# Antibody Fv designs against an antibiotic biosynthesis monooxygenase family protein

The target was an antibiotic biosynthesis monooxygenase family protein from Desulfobacteraceae.

Target sequence: MPVKVVIKRKFKNPDIPKISQMLVQARTNAMHEQGYISSETLRGCENPNEIVVLSMWEEKKDWDNFKDCSTRRELEAVFAEMLEAPAEAVVYRMGMGAP

Starting Fv, with heavy (HC) and light (LC) chains each numbered sequentially: VH: QVQLQQSDAELVKPGASVKISCKASGYTFTKYDTHWAKQKPEQGLEWIGYIYPYNGDTKYNEKFKGKATLTADKSSSTAYMQLNSLTSEDSAVYFCKRSLPDHWGQGTTLTVSS VL: DIQMTQSPASLSVSVGETVTITCRASENIYDNLAWYQQKQGKSPQLLVYAASNLADGVPSRFSGSGSGTQYSLKINSLQSEDFGSYYCQHYSKSPRTFGGGTRLEIK

In silico complex, binder last:
Amino acid sequence: MPVKVVIKRKFKNPDIPKISQMLVQARTNAMHEQGYISSETLRGCENPNEIVVLSMWEEKKDWDNFKDCSTRRELEAVFAEMLEAPAEAVVYRMGMGAP
Amino acid sequence: QVQLQQSDAELVKPGASVKISCKASGYTFTKYDTHWAKQKPEQGLEWIGYIYPYNGDTKYNEKFKGKATLTADKSSSTAYMQLNSLTSEDSAVYFCKRSLPDHWGQGTTLTVSS
Amino acid sequence: DIQMTQSPASLSVSVGETVTITCRASENIYDNLAWYQQKQGKSPQLLVYAASNLADGVPSRFSGSGSGTQYSLKINSLQSEDFGSYYCQHYSKSPRTFGGGTRLEIK
Repeated sequence: MPVKVVIKRKFKNPDIPKISQMLVQARTNAMHEQGYISSETLRGCENPNEIVVLSMWEEKKDWDNFKDCSTRRELEAVFAEMLEAPAEAVVYRMGMGAP
Repeated sequence: QVQLQQSDAELVKPGASVKISCKASGYTFTKYDTHWAKQKPEQGLEWIGYIYPYNGDTKYNEKFKGKATLTADKSSSTAYMQLNSLTSEDSAVYFCKRSLPDHWGQGTTLTVSS
Repeated sequence: DIQMTQSPASLSVSVGETVTITCRASENIYDNLAWYQQKQGKSPQLLVYAASNLADGVPSRFSGSGSGTQYSLKINSLQSEDFGSYYCQHYSKSPRTFGGGTRLEIK
């Protein structure tokens, strides 16, 4: 069943052009993975240094495969140096059905 | 300060095995992939593979499967590459490197001499 | 495997000139491309990652560009310390293939 992944990042001293390029790269990498459906990037109204990426995947396994791949780990490590705290990532099932 | 300190140069005979070490400091060893590369004199670089020390996952260039074995010791923050059945074609400088943000070891020269 | 064709193989230029080095990938690598500089007898050093992002501490005279299968490293106003070898590498999938290298010699 499809899942939605919510990744929240709070950047400590944002270089907006660099962050934008890295987020585009992250989306490009995800778009070509098995089970990718869509994503959107949200920027905090009250704290513009807070950026949320919502992505949707056909199955949790598809996200787990991408989450753990070396290409993603590499880009996430670059993000990590720019963050106030570790990124928050939560996975949700779509709908209210039984597990 | 991120550092990757590799073991000393090796001179070995054909058919032997060697284990090159890569000691990490200045960062959390288990959070980054450790990659290995080969460079023969006056030639380009070849990617050998990586190890993810968190869980021991490895990926190898098919060319080096059976030749190279990558391991990591989390307690000593040290990655290892073992090279087996050495021939003169294995004479090269071998580098370890951390995944991005990038840092390279100083290189380990391997000479396989008959 | 993704082949990386790097050109030129060598280049002689004068200090102050502008140099462009190119890499062509055999298939789309989605900007998962790094450029390295290696001086004689030293380890490679990262210049650019993600095709266009300058690594920390790299002078602004270096820039990367390109997309898809075609990528370039540009060095504006070449300095004497810029001579050495340059390599591209993709990291789109395994194996992470390097280009053949470009030896940059100061004329």

All structures and binding effects described here came from computation, and none was measured.

Variant 1. HC D33F replaced a CDR-H1 aspartate that formed a salt bridge with target R73. It was predicted to hurt binding badly, and the starting design remained the current lead. The variant could not be placed on the target reliably, so its contacts were unknown. Losing a charged partner for R73 probably contributed.

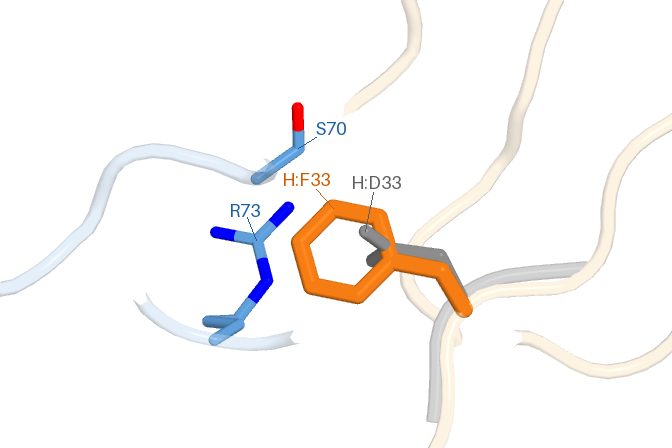
HC D33F overlaid on the starting pose near target S70 and R73, with the old side chain in gray, the new one in orange and target residues in blue. The close-ups each come from a single predicted structure, whose polar contacts are dashed; the description keeps to bonds found in a majority of the models.

Variant 2. LC D31G removed a CDR-L1 side chain that only grazed target Q25. The predictions indicated that binding would improve, and this became the current lead. The glycine made equally little contact, but HC Y32 gained a hydrogen bond to target E81, and LC D56 no longer sat near that like charge. The benefit seemed indirect, perhaps from a small shift in how the Fv settled.

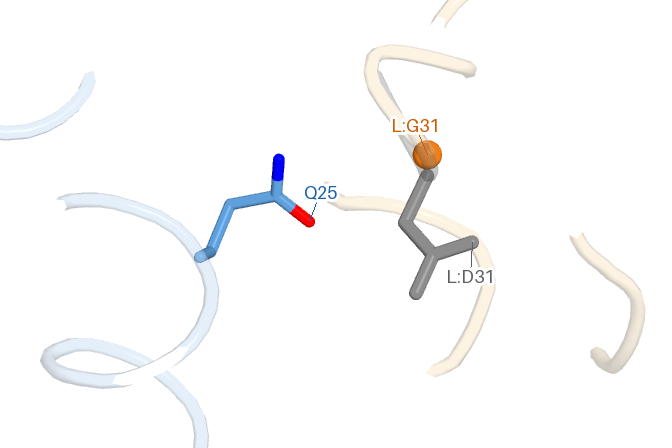
LC D31G beside target Q25.

Variant 3. HC P101L replaced a CDR-H3 proline that rested against target A77, V78 and E81. The modelled variant bound more tightly and took over as the current lead. Leucine kept those neighbors and may have filled the largely nonpolar patch better, or freed the loop from proline's constraint. HC H35 gained a hydrogen bond to target E74 and HC D57 a salt bridge with target R73, although HC D33 now lay near the like charge of E74.

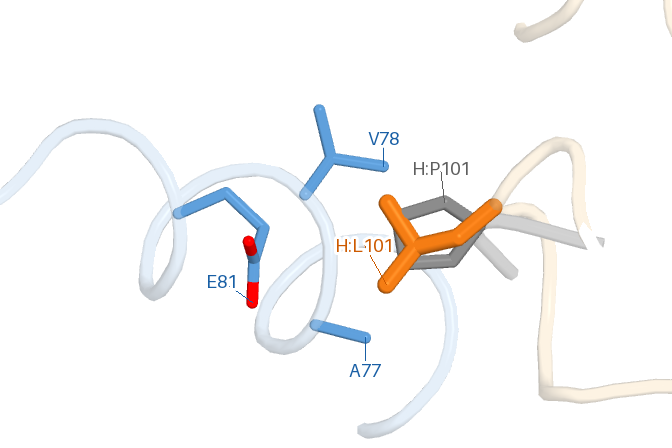
HC P101L with target A77, V78 and E81.

Variant 4. HC R98S shortened a CDR-H3 arginine that was salt-bridged to target E81. Introduced into the current lead, it lowered the predicted affinity and was not kept. Serine found no stable partner, and three other links disappeared: HC Y32 to target E81, HC H35 to target E74 and HC D57 to target R73. The arginine may have helped position the heavy-chain loops as well as supplying charge.

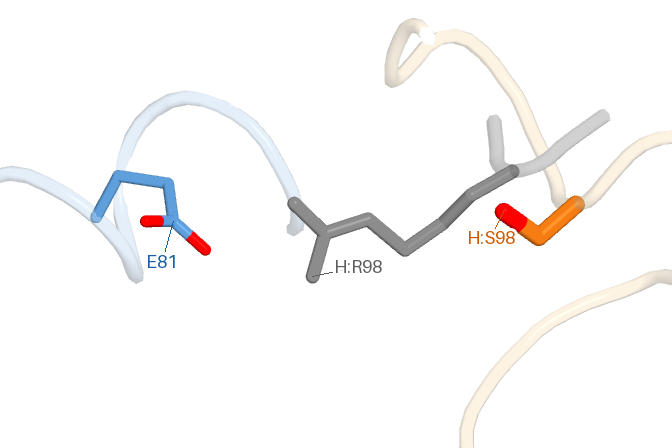
HC R98S near target E81.

Variant 5. LC N53W enlarged a CDR-L2 residue that lay against target Q21. It was predicted to weaken binding and was dropped. Tryptophan reached target P17, K18 and Q21, and HC D33 gained a hydrogen bond to target S70. However, LC A50 lost contact with target Q25, as did LC Y91 with target E74. The large ring may have pushed neighboring residues off the surface.

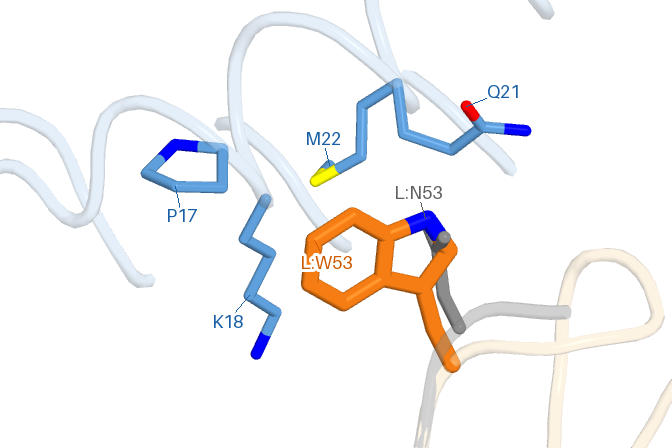
LC N53W with target P17, K18, Q21 and M22.

Variant 6. LC Y91F removed the hydroxyl from a CDR-L3 tyrosine that touched target E74 and made a backbone hydrogen bond to target T71. Predicted binding hardly changed, and the current lead stood. Phenylalanine kept both contacts and added target L75, suggesting that the hydroxyl contributed little.

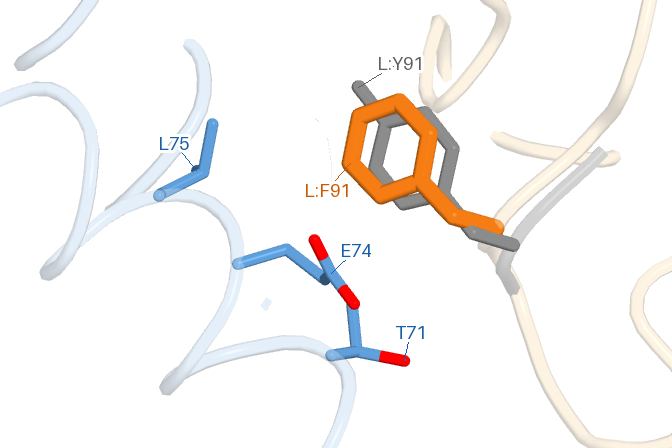
LC Y91F with target T71, E74 and L75.

Variant 7. HC S99G and LC N53I were made together. The CDR-H3 serine had brushed target E74 and A77, while the asparagine lay against target Q21. The pair was expected to improve binding, and both replacements entered the current lead. Glycine stayed in faint contact with E74. Isoleucine nestled against target K18, Q21 and M22, and LC S52 gained a hydrogen bond to Q21. A compact hydrophobic group plausibly suited the methionine and the lysine's aliphatic stem better than tryptophan had, but neither replacement was tested alone.

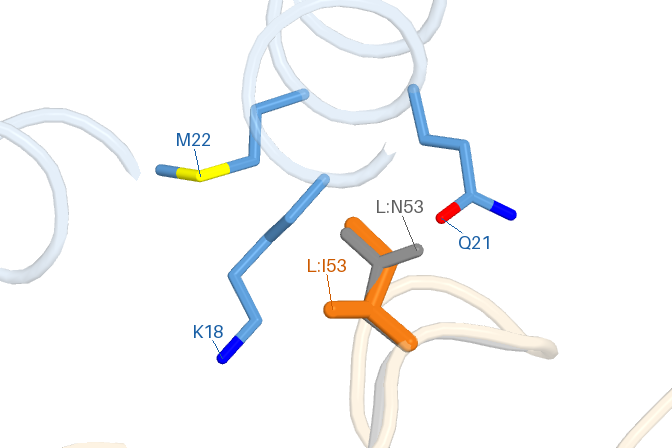
LC N53I with target K18, Q21 and M22.

Variant 8. HC Y50L replaced a CDR-H2 tyrosine that leaned on target S70. Modelled affinity was about that of the current lead, and the replacement was not adopted. Leucine only skimmed target S70 and R73, so close aromatic packing there appeared dispensable.

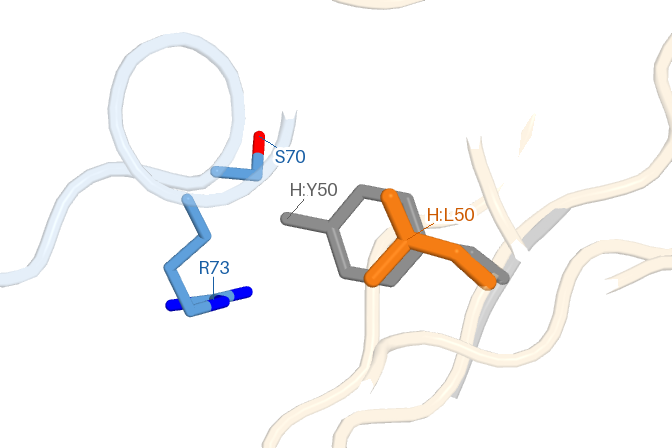
HC Y50L near target S70 and R73.

Variant 9. LC D56F and LC R96S removed two charges. The CDR-L2 aspartate had formed a salt bridge with target K18, and the CDR-L3 arginine had made a salt bridge with target E74 and a hydrogen bond to target S70. Together they reduced the predicted affinity, and neither was kept. Neither new residue held a lasting contact. HC D57 lost target R73 and HC L101 lost target E81, although HC R98, whose salt bridge with E81 came and went between models, regained it. The lost charge pairs were a likely cause, but their shares could not be separated.

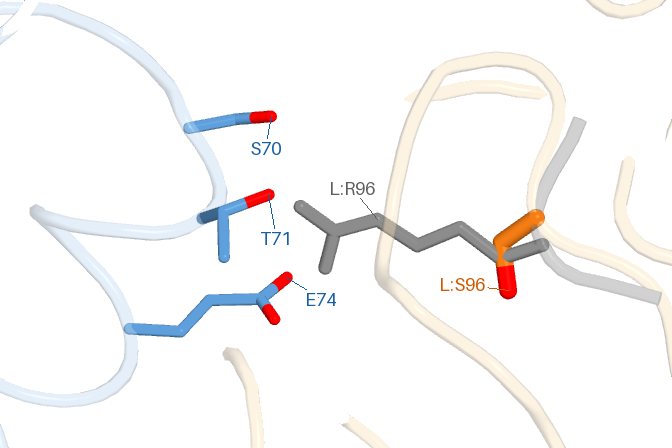
LC R96S near target S70, T71 and E74.

Variant 10. HC Y50F and LC Y49G altered two tyrosines, the first touching target S70 and the second, a framework residue, touching target V78. The pair was predicted to weaken binding greatly and was discarded. Phenylalanine still met S70, but glycine made no persistent contact, and the salt bridge from HC D57 to target R73 was lost. Since HC position 50 had tolerated leucine, uncovering V78 was the likelier cause, though this was not isolated.

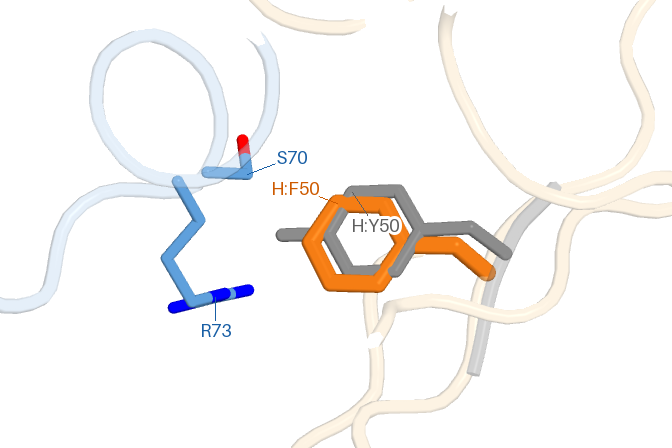
HC Y50F near target S70 and R73.

Variant 11. LC Y91T replaced the ring of the residue whose backbone hydrogen-bonded to target T71. It made little difference to predicted binding, and the current lead was retained. Threonine lost the hydrogen bond and kept only marginal contact with T71. Together with the phenylalanine result, this suggested a permissive position.

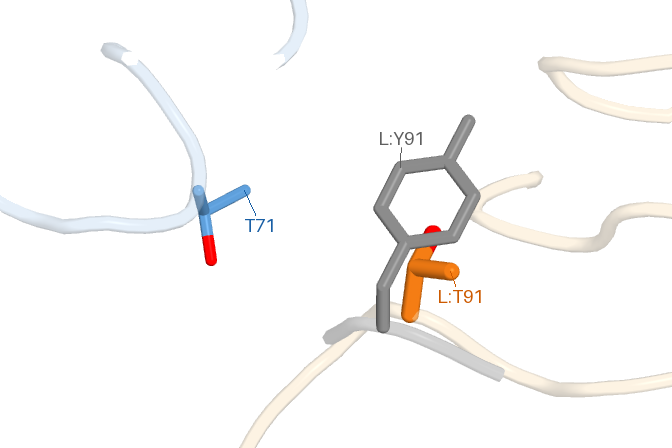
LC Y91T beside target T71.

Variant 12. LC D56H replaced the aspartate paired with target K18. The calculations suggested that binding would stay much the same, so it was not carried forward. Histidine scarcely reached K18. That salt bridge therefore seemed optional, which pointed toward LC R96S in variant 9, although phenylalanine at LC position 56 could have carried its own cost.

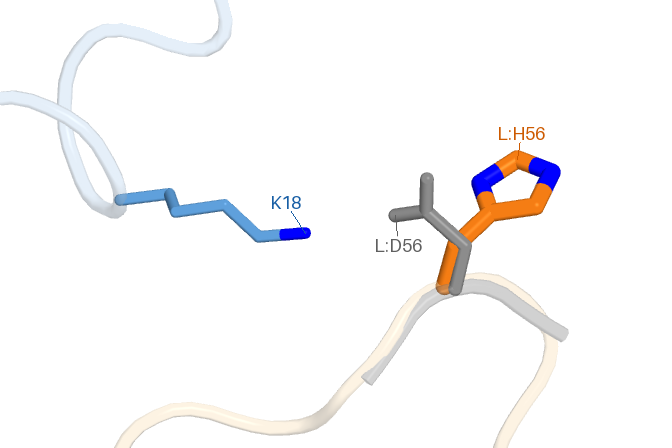
LC D56H near target K18.

Variant 13. HC D33F was combined with HC L100F. The aspartate had bridged to target R73 while lying near the like-charged target E74, and the CDR-H3 leucine had touched E74 and hydrogen-bonded to it through the backbone. The modelled variant bound more weakly and was set aside. HC F33 contacted target S70, R73 and E74, and HC F100 contacted target E74, L75 and V78, but the salt bridge and backbone bond were gone. At target E81, HC R98 regained its bridge while HC L101 lost contact. As in variant 1, a ring seemed a poor substitute for the acid, though either replacement could have contributed.

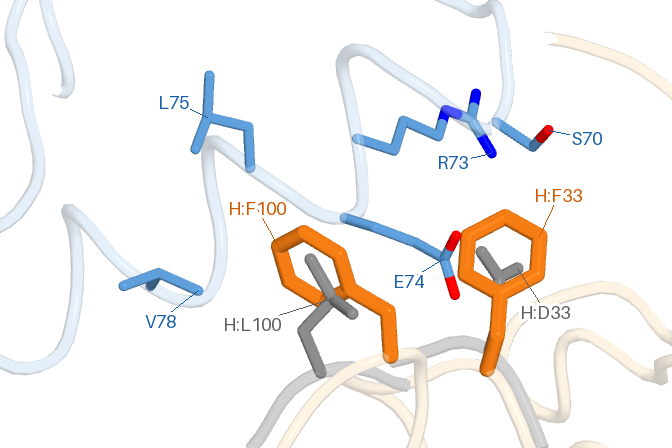
HC D33F and HC L100F with target S70, R73, E74, L75 and V78.

Variant 14. HC Y32H was paired with LC G31Y. The CDR-H1 tyrosine had covered target A77 and hydrogen-bonded to target E81, while the glycine lay at the fringe of target Q25. Predicted affinity fell, and the current lead stayed. Histidine lost E81 and only brushed A77, and the new tyrosine merely grazed target Q25 and T28. HC D33 came against target E74, and backbone hydrogen bonds from HC L100 to E74 and LC S92 to target T71 disappeared. Either the shorter ring or the added bulk could have unsettled the fit.

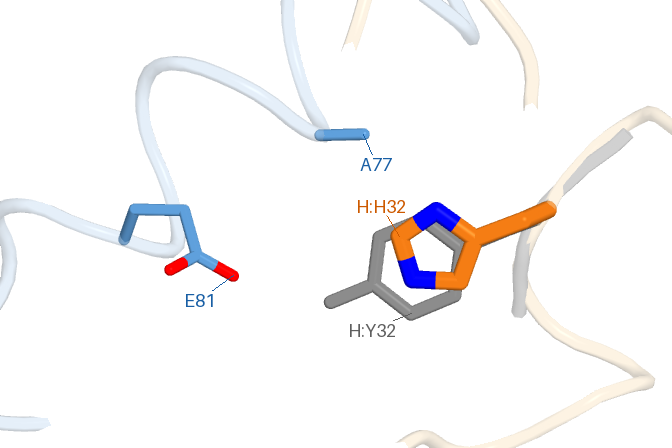
HC Y32H near target A77 and E81.

Variant 15. LC L54R and LC D56N changed two CDR-L2 residues, one in slight contact with target K18 and the other salt-bridged to it. Binding was predicted to be roughly unchanged, and neither was adopted. Arginine remained peripheral, while asparagine hydrogen-bonded to K18, again suggesting that the lysine did not need an acidic partner.

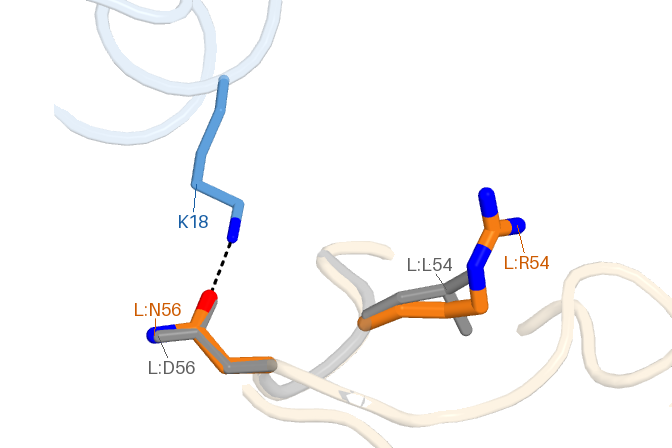
LC D56N and LC L54R near target K18.

The best design overall was variant 7, carrying HC S99G, HC P101L, LC D31G and LC N53I. Its interface was modelled with confidence, and it was predicted to bind far better than the starting Fv.

Final sequences: VH: QVQLQQSDAELVKPGASVKISCKASGYTFTKYDTHWAKQKPEQGLEWIGYIYPYNGDTKYNEKFKGKATLTADKSSSTAYMQLNSLTSEDSAVYFCKRGLLDHWGQGTTLTVSS VL: DIQMTQSPASLSVSVGETVTITCRASENIYGNLAWYQQKQGKSPQLLVYAASILADGVPSRFSGSGSGTQYSLKINSLQSEDFGSYYCQHYSKSPRTFGGGTRLEIK

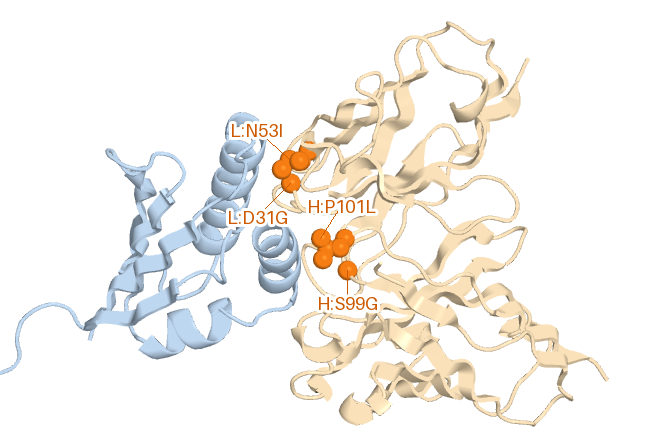
The final complex, with the target in pale blue, the binder in pale orange and side chains that differ from the start as orange spheres.

The predictions favored a binder that met the target's helical surface with matched charges and moderately sized hydrophobic groups. Target R73 was paired with acids at HC 33 and HC 57, and target E74 with LC R96, HC H35 and the backbone of HC L100. Around target A77, V78 and E81, the preferred residues were leucine at HC 101, arginine at HC 98 and tyrosines at HC 32 and LC 49, though both tyrosines were changed only in pairs. Near target Q25, the best design had glycine at LC 31, with hydrogen bonds supplied by the unvaried LC Y30 and LC N32. Isoleucine at LC 53, alongside glycine at HC 99, appeared to suit target K18, Q21 and M22.

HC 50, LC 56 and LC 91 accepted some replacements without predicted gain. The predictions argued against removing the charges at HC 33, HC 98 and probably LC 96, against stripping the ring from LC 49, and against tryptophan at LC 53, where extra contacts came with the loss of existing ones.